Student: How does a small protein grip a surface that mixes greasy side chains, charges and exposed backbone, when every polar group it buries must give up water? The target is a ROK family protein from Aerococcus, and the design is a 65-residue minibinder.

Target sequence: MYSGYTIPAYQGSNFKQAIEADLGLPMSILNDVNAAAYGEFWLGDYASDASLICLTIGTGVGGAVLIDGKIHFGRKFSAGEVGYLPLGEDRFQDLASTTALCQSYAGLTGRDRVTGLDVFAAYQAGDAKADQAIGQFTSSLAQGLLPMIYLLNPDAIILGGGVMAQSDILLPKIKQALAEWIESDFFLPESIEAASLGNEAGRLGAVYHFLKEHPELSK

Starting binder sequence: MKYRLRIERVNGNWAVSLDNLDDGESILHLVFPGDVDLEKLADVLRKKVSLFFDDLDDLSIEIDV

The predicted pose of the binder on its target:
């Protein structure tokens, strides 16, 4: 399973350079999480010099970091791989992914296979085990966010991924869990929001990045 | 694995996504100047994506204008 990790190895020197050599014109390349982050940043209500943490919560957890309005790529284009951060004896994404949520509820109920829709339908029906699984999920997510908040002191956190269709349920729980773990409310970012652009974020963010990198080609 | 390159005209440029058809996720985004010839772009992308992505079983190209 190399979705985000393998792709940074290809977005660097050789692949980009080979294409540019054949075309005789510049191009830009972004992985999916960084592209989505630029899209939300560009078309959202953020200052041009904002610092953001953006997560994509799905099968695993992907991350993007903006510092002063710019994606921080890192030396090997692998900055933002926060799903691998340790959380206790596990990885962050082992506890705070959509996969983790579904597996937690399946384990609590003895069911073999559970979707995210199943979990939230059960929660809405008053199922105490769904409430427990969602509580564990949001607590783990908050605990993983804390070191990022302390390290980066962001203006905002943006949470994406299909599970965030349930943001009316999830955002209050995440904020409550953060308040329980954070040293002081002083450290909290100005906002914690769900991603708003859906499937369009990556495409739009990649165009934004290209325009900033090549202002002479903008029309 | 099966992949698709989706090429679209966006804001006067070519926006390209590399989609994994097995899970429906875009994994990579590329952008090219709008004055690149579309037929040449598609040919170059087909060659280079096939060359650099070792686990491709199939690569298709979809053009949305």
């Amino acid at each position: 399973m190399y979705s985000g990790y393998t792709i940074p190895a290809y977005q660097g020197s050789n692949f980009k350079q080979a294409i540019e050599a054949d075309l005789g014109l510049p191009m830009s390349i972004l992985n999916d999480v960084n592209a989505a982050a630029y899209g939300e940043f560009w078309l959202g209500d953020y200052a041009s010099d904002a610092s953001l943490i953006c997560l994509t919560i799905g099968t695993g957890v992907g991350g993007a970091v903006l510092i002063d309005g710019k994606i921080h790529f890192g030396r090997k284009f692998s900055a933002g791989e926060v799903g691998y951060l340790p959380l206790g004896e596990d990885r962050f994404q082992d506890l705070a992914s959509t996969t983790a949520l579904c597996q937690s509820y399946a384990g609590l109920t003895g069911r073999d296979r559970v979707t995210g829709l199943d979990v939230f339908a059960a929660y809405q029906a008053g199922d105490a085990k769904a409430d427990q699984a969602i509580g564990q999920f949001t607590s783990s997510l908050a605990q993983g966010l804390l070191p990022m908040i302390y390290l980066l002191n962001p203006d905002a956190i943006i949470l994406g991924g299909g599970v965030m269709a349930q943001s009316d349920i999830l955002l209050p729980k995440i904020k409550q869990a953060l308040a329980e773990w954070i040293e002081s409310d002083f450290f909290l970012p100005e906002s914690i929001e769900a991603a708003s652009l859906g499937n369009e974020a990556g495409r739009l963010g990649a165009v934004y990045h290209f325009l900033k990198e090549h202002p002479e080609l903008s029309k | 694995m099966k992949y698709r390159l989706r090429i679209e005209r966006v804001n006067g440029n070519w926006a390209v996504s590399l989609d994994n058809l097995d899970d429906g996720e875009s994994i990579l985004h590329l952008v090219f100047p709008g004055d690149v010839d579309l037929e040449k772009l598609a040919d170059v992308l087909r060659k280079k994506v096939s060359l650099f992505f070792d686990d491709l079983d199939d690569l298709s190209i979809e053009i949305d204008v």

Tutor: It needs a matching shape and new partners for those polar groups. All structures and binding outcomes here are computed, not measured. Initially, the binder's third strand pairs with the target's backbone at S28, L30 and D32. Its helix covers the target helix running from F15 to L23, and its first two strands reach target R203, V207 and F210.

Student: Are the binder replacements K40->L and V44->P likely to harm binding?

Tutor: Yes, the prediction is worse. In the binder's helix, K40 loses its hydrogen bond to the backbone of target D22. V44 rests on target I19, D22 and L23, whereas proline keeps only L23 and may also distort the helix.

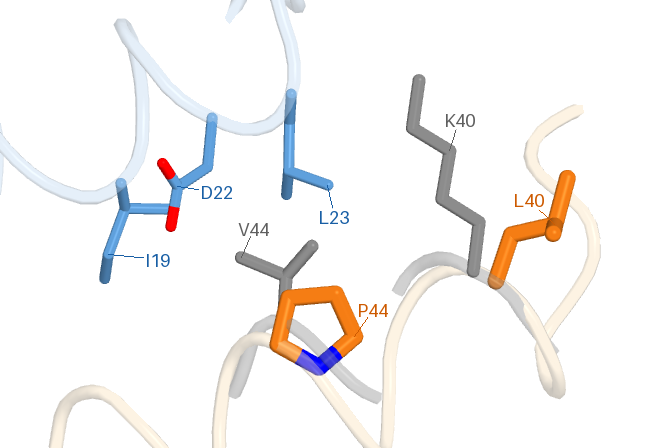
V44->P and K40->L near target I19, D22 and L23, with old side chains gray, new ones orange and target residues blue. Only one of the repeated predictions is pictured each time, with dashes for its possible hydrogen bonds; a bond that most other predictions lack is treated as absent in the text.

Student: I claim that E8->D with V44->F beats the starting design. Do you agree?

Tutor: No, predicted binding is far worse. D8, in the first strand, keeps the salt bridge to target R203, and F44 keeps valine's partners. But the binder's third strand loses packing on target I7 and M27, so the bulky ring may be shifting the binder.

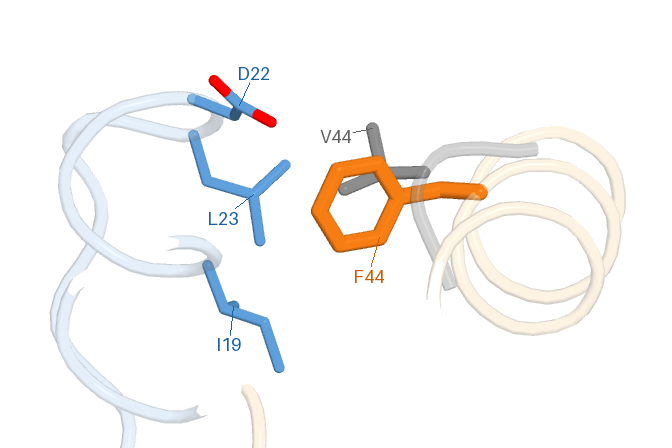
V44->F beside target I19, D22 and L23.

Student: Before I order N13->A with L45->E, does it hurt binding?

Tutor: Yes, predicted binding suffers badly. Binder N13, in the second strand, lies against target F210, while the helix's L45 only grazes target I19. The variant cannot be placed reliably, so its contacts are unknown. A charge at 45 might disrupt the binder's own core.

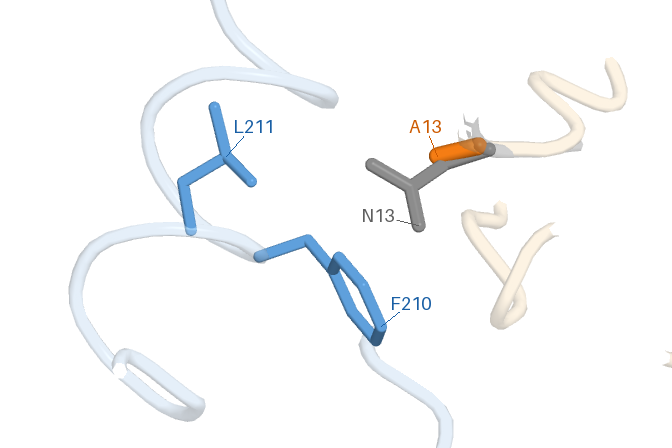
N13->A near target F210 and L211.

Student: Should I expect I27->M with F32->V to boost binding?

Tutor: No, expect a decline. Both sit in the third strand. M27 keeps the backbone bond to target D32 but leaves target I7. Binder F32 spans target I19, L23 and M27, while valine reaches only the methionine, probably leaving a hydrophobic hollow underfilled.

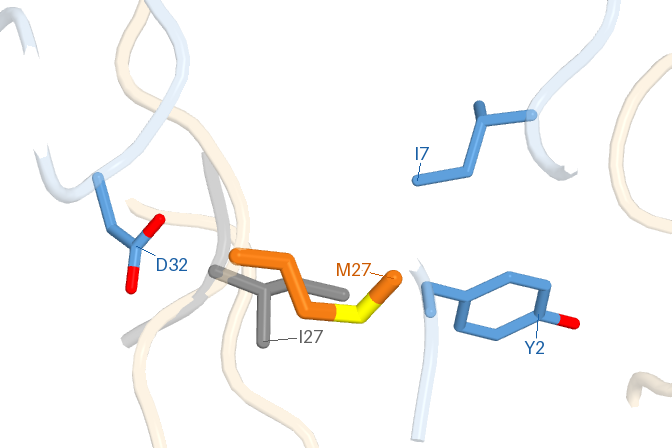
I27->M with target Y2, I7 and D32.

Student: Would switching to L28->V with D35->Y improve our hit?

Tutor: No, it is a large predicted setback. Binder L28 touches target I7, I29 and N31, and the shorter valine retains only I29. The loop's Y35 gains packing on target L25, but binder K40 loses its hydrogen bond. The new ring seems not to repay those losses.

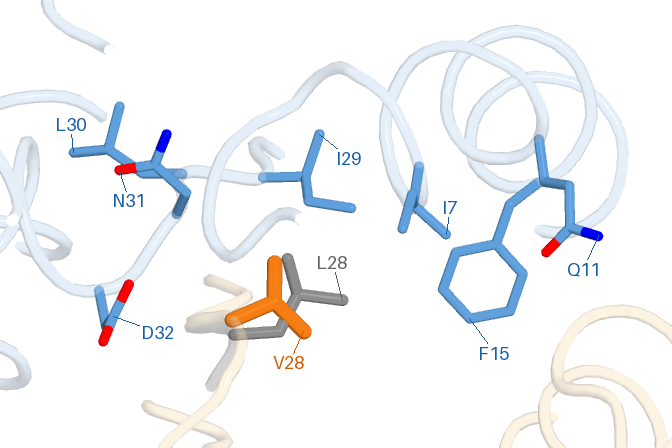
L28->V among target I7, F15, I29 and N31.

Student: Is E8->S with H29->Q likely to be harmful?

Tutor: No, it is predicted to help, and becomes the best design so far. Binder Q29 preserves histidine's backbone bond to target L30 and its packing on A35, G202 and A206, adding a hydrogen bond to target D32. S8 gives up the salt bridge to target R203, so that bridge appears dispensable. The flexible amide may supply the gain, though neither replacement is seen alone.

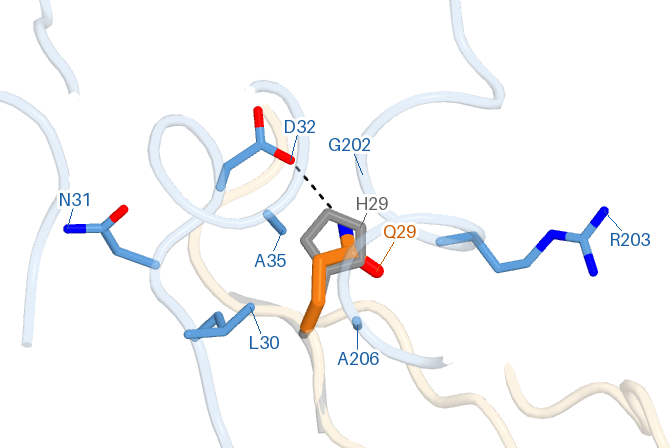
H29->Q with target L30, D32, A35, G202 and A206.

Student: Suppose I say that adding V10->L and K48->R improves on that. Agreed?

Tutor: Agreed, predicted binding is better, and both carry forward. In the first strand, V10 touches only target V207, while leucine also reaches R203 and L204. Neighbouring binder R9 gains a backbone hydrogen bond to target R203. In the helix, R48 keeps lysine's salt bridge to target D22 and its packing on F15, A18 and I19. Wider hydrophobic coverage plausibly contributes.

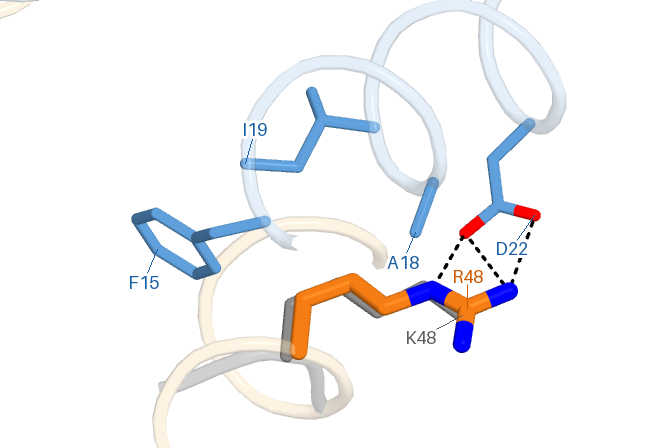
K48->R against target F15, A18, I19 and D22.

Student: Before L10->Y with Q29->V goes on the order sheet, is there a cost?

Tutor: Yes, modelled binding weakens. Y10 keeps leucine's partners and adds a hydrogen bond to target E200, and V29 retains glutamine's packing. However, binder R9 loses its bond, and binder E25 approaches the like charge of target D32. Valine also offers no polar group to that aspartate, which may matter.

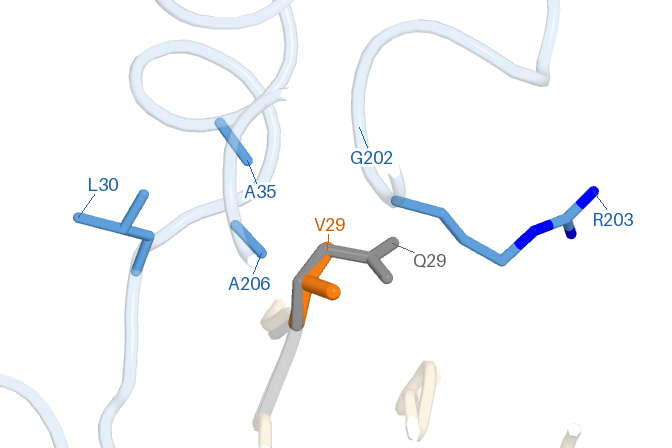
Q29->V near target L30, A35, G202 and A206.

Student: Can I expect a boost from L41->I with V44->L?

Tutor: No, expect a steep decline from the best design so far. In the helix, position 41 loses its faint touch on target L23, and L44 loses valine's contact with target I19. R9's bond also disappears. With proline, phenylalanine and leucine all in losing variants, 44 may need valine's compact shape.

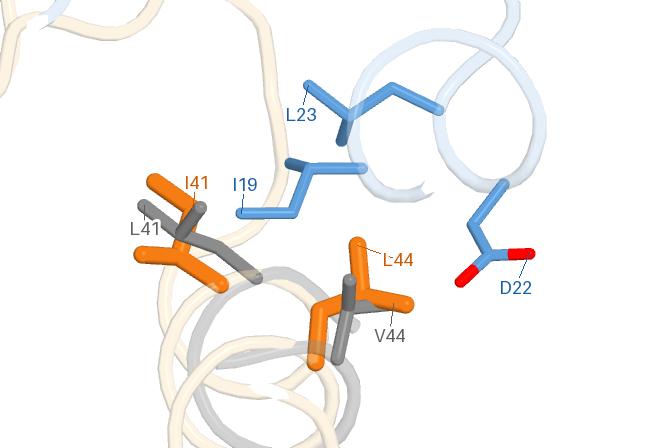
V44->L and L41->I near target I19, D22 and L23.

Student: Would swapping in R6->F and R9->M improve things?

Tutor: No, the prediction is a lateral move, so neither is kept. In the first strand, F6 removes a positive charge near target R203 but makes no lasting contact, and M9 loses the backbone bond to that arginine. The effects may cancel, or both may be small.

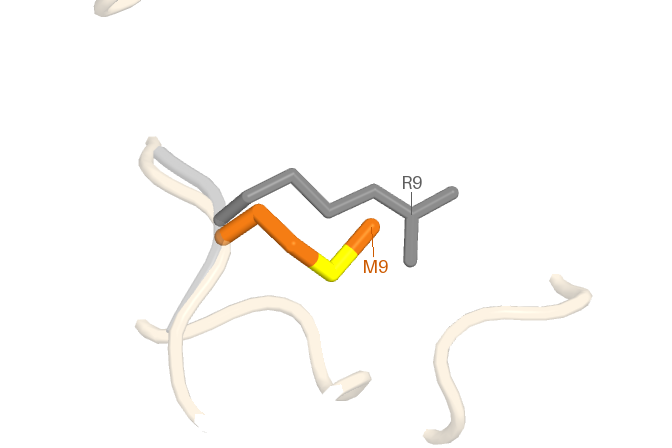
R9->M, with no target residue close enough to be drawn.

Student: Is S26->A with I27->L likely to do harm?

Tutor: No, it is likely neutral, and we leave it aside. A26 rests on target D32, which serine only brushes. L27 keeps the backbone bond to D32 and adds target I7, while binder V36 leaves target L23. Extra packing at this end of the third strand seems to buy little.

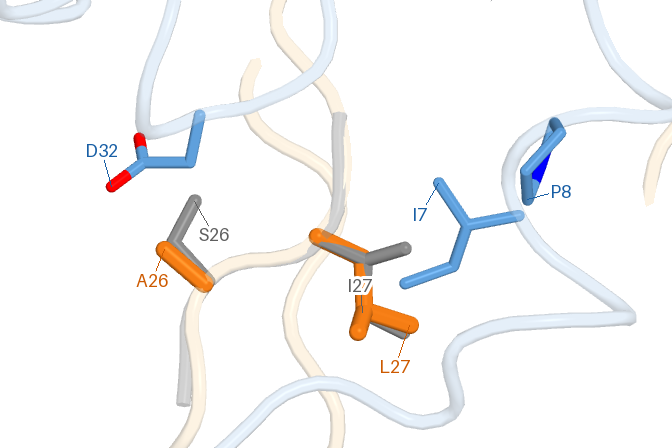
I27->L and S26->A beside target I7, P8 and D32.

Student: My claim is that L10->H with V36->L binds better. Agree or disagree?

Tutor: Disagree, it is predicted to bind worse. The loop's L36 adds target L25 to valine's L23 contact, but H10 holds only target V207, abandoning R203 and L204, and R9's bond goes. Taken with the tyrosine variant, this suggests that leucine suits that patch better than a polar ring.

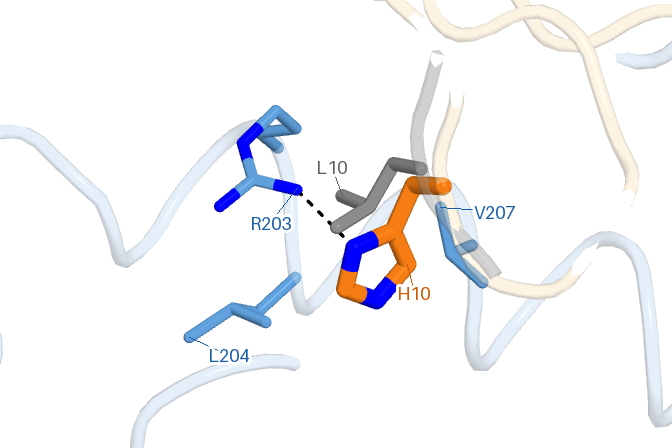
L10->H with target R203, L204 and V207.

Student: Before I order M1->N with L30->Y, will binding suffer?

Tutor: Yes, severely, by prediction. Neither residue at the binder's first position makes a lasting contact. Binder Y30 keeps leucine's packing on target M27 and I29 and adds F15, while R9's bond is lost. Those contacts hardly explain such a fall, although burying a bulky ring and its hydroxyl could be costly.

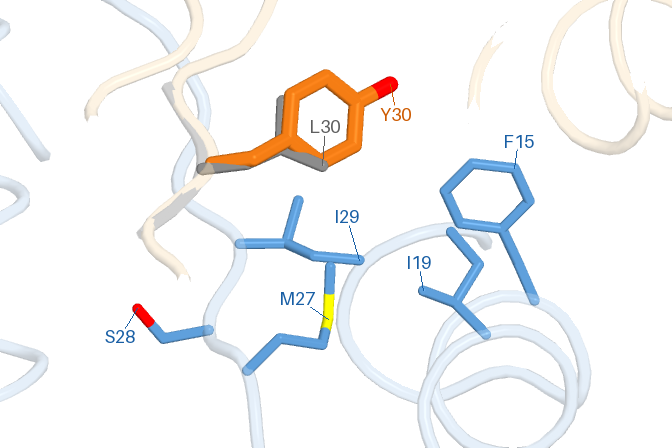
L30->Y among target F15, I19, M27 and I29.

Student: Should L28->Q with F53->R boost binding?

Tutor: No, a decline is expected. Binder Q28 keeps target I29 but loses N31, and R53, in the loop after the helix, gives up phenylalanine's packing on target P8. Binder Q29 bonds to target D32 in this model, which apparently cannot offset making both hydrophobic positions polar.

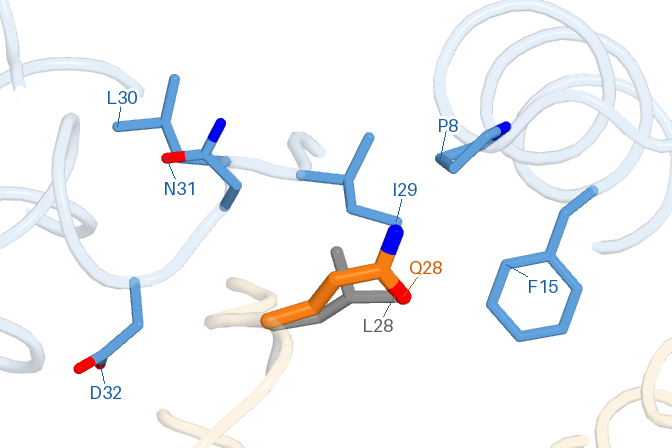
L28->Q near target F15, I29 and N31.

Student: Would E25->D with L28->M be an upgrade?

Tutor: No, it is predicted to be about equal and is not adopted. In the third strand, the shorter D25 loses glutamate's hydrogen bond to target T59. M28 stays on target I29 and trades N31 for F15. Given the valine and glutamine variants, 28 seems to prefer a longer nonpolar side chain.

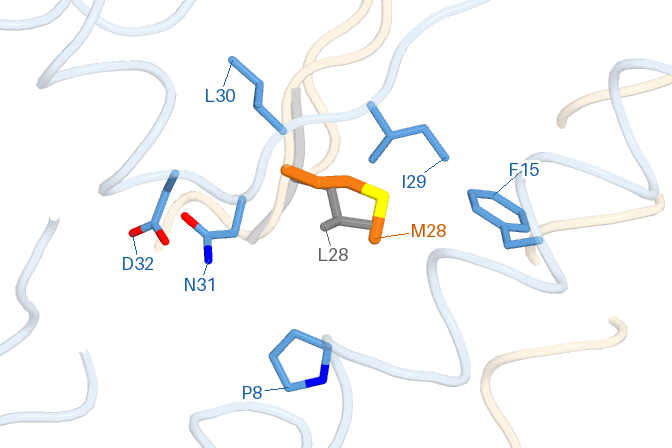
L28->M near target F15, I29 and N31.

Student: Is N13->R with Q29->N likely to be harmful?

Tutor: Yes, predicted binding is worse. Binder R13 stays on target F210, adds S218 and hydrogen-bonds to the backbone of L217. Binder N29 keeps glutamine's backbone bond and packing partners. The contacts do not explain the drop.

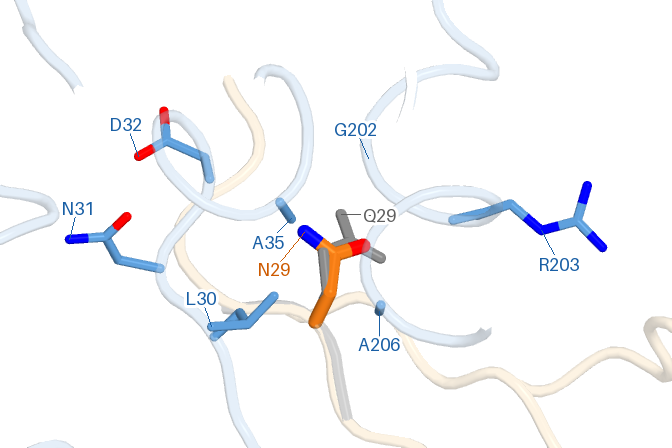
Q29->N with target L30, D32, A35 and A206.

Student: I claim V31->L with F32->W beats the best design so far. Do you agree?

Tutor: No, it is far worse in the predictions. Binder V31 sits against target A206, V207 and F210, and leucine loses A206. W32 keeps phenylalanine's partners, but the first strand loses contacts with target R203, L204 and V207. The extra bulk may be prying the binder away.

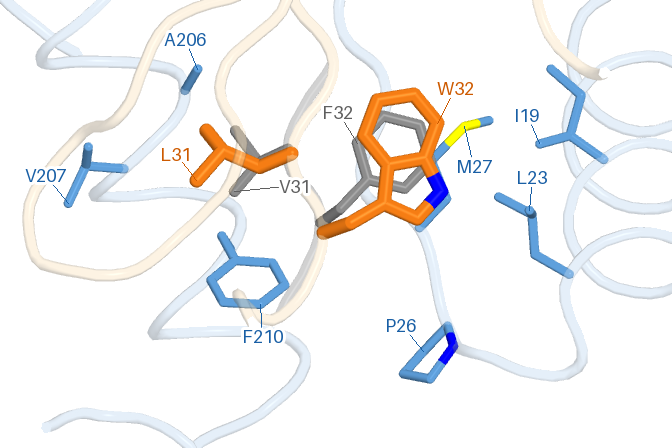
V31->L and F32->W with target I19, L23, M27, A206, V207 and F210.

Student: Before I order L30->M with V31->A, does it hurt binding?

Tutor: No, it is predicted to help, and both are kept. Binder M30 still lies on target M27 and I29. A31 retains the backbone bond to target S28 and all of valine's packing partners, while a few contacts elsewhere lapse. The contacts show no clear gain, but a flexible side chain beside a smaller one may let the strand settle more comfortably.

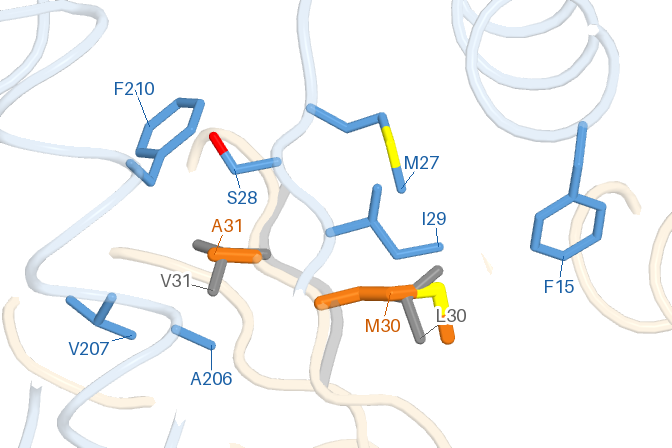
V31->A and L30->M with target M27, I29, A206, V207 and F210.

Student: Which design is best overall?

Tutor: This one, carrying E8->S, V10->L, H29->Q, L30->M, V31->A and K48->R. It is predicted to bind far better than the start, with a confidently modelled interface.

Final binder sequence: MKYRLRISRLNGNWAVSLDNLDDGESILQMAFPGDVDLEKLADVLRKRVSLFFDDLDDLSIEIDV

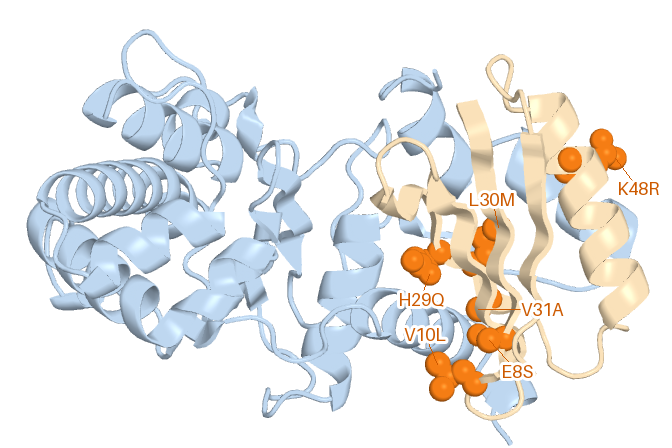
The final complex, with the target pale blue, the binder pale orange and side chains that differ from the start as orange spheres.

Student: So what does this target want from a binder?

Tutor: Replacements come in pairs, so single-position preferences are inferences. The predictions favor a strand whose positions 27, 29 and 31 bond to the target's backbone at D32, L30 and S28. Along it, they favor leucine or methionine at 28 and 30, glutamine at 29, a small residue at 31, and phenylalanine at 32 to cover target I19, L23 and M27.

On either side, they favor leucine at binder position 10 against target R203, L204 and V207, compact valine at 44, and arginine at 48, lying across target F15 and I19 and pairing with D22. Serine suffices at 8.

They argue against large rings at binder positions 30 and 44, enlarging 31 and 32 together, shrinking 28 or 32, and putting polar or charged groups at 28, 45 or 53. Above all they favor a close fit, since several variants add contacts and still lose predicted binding.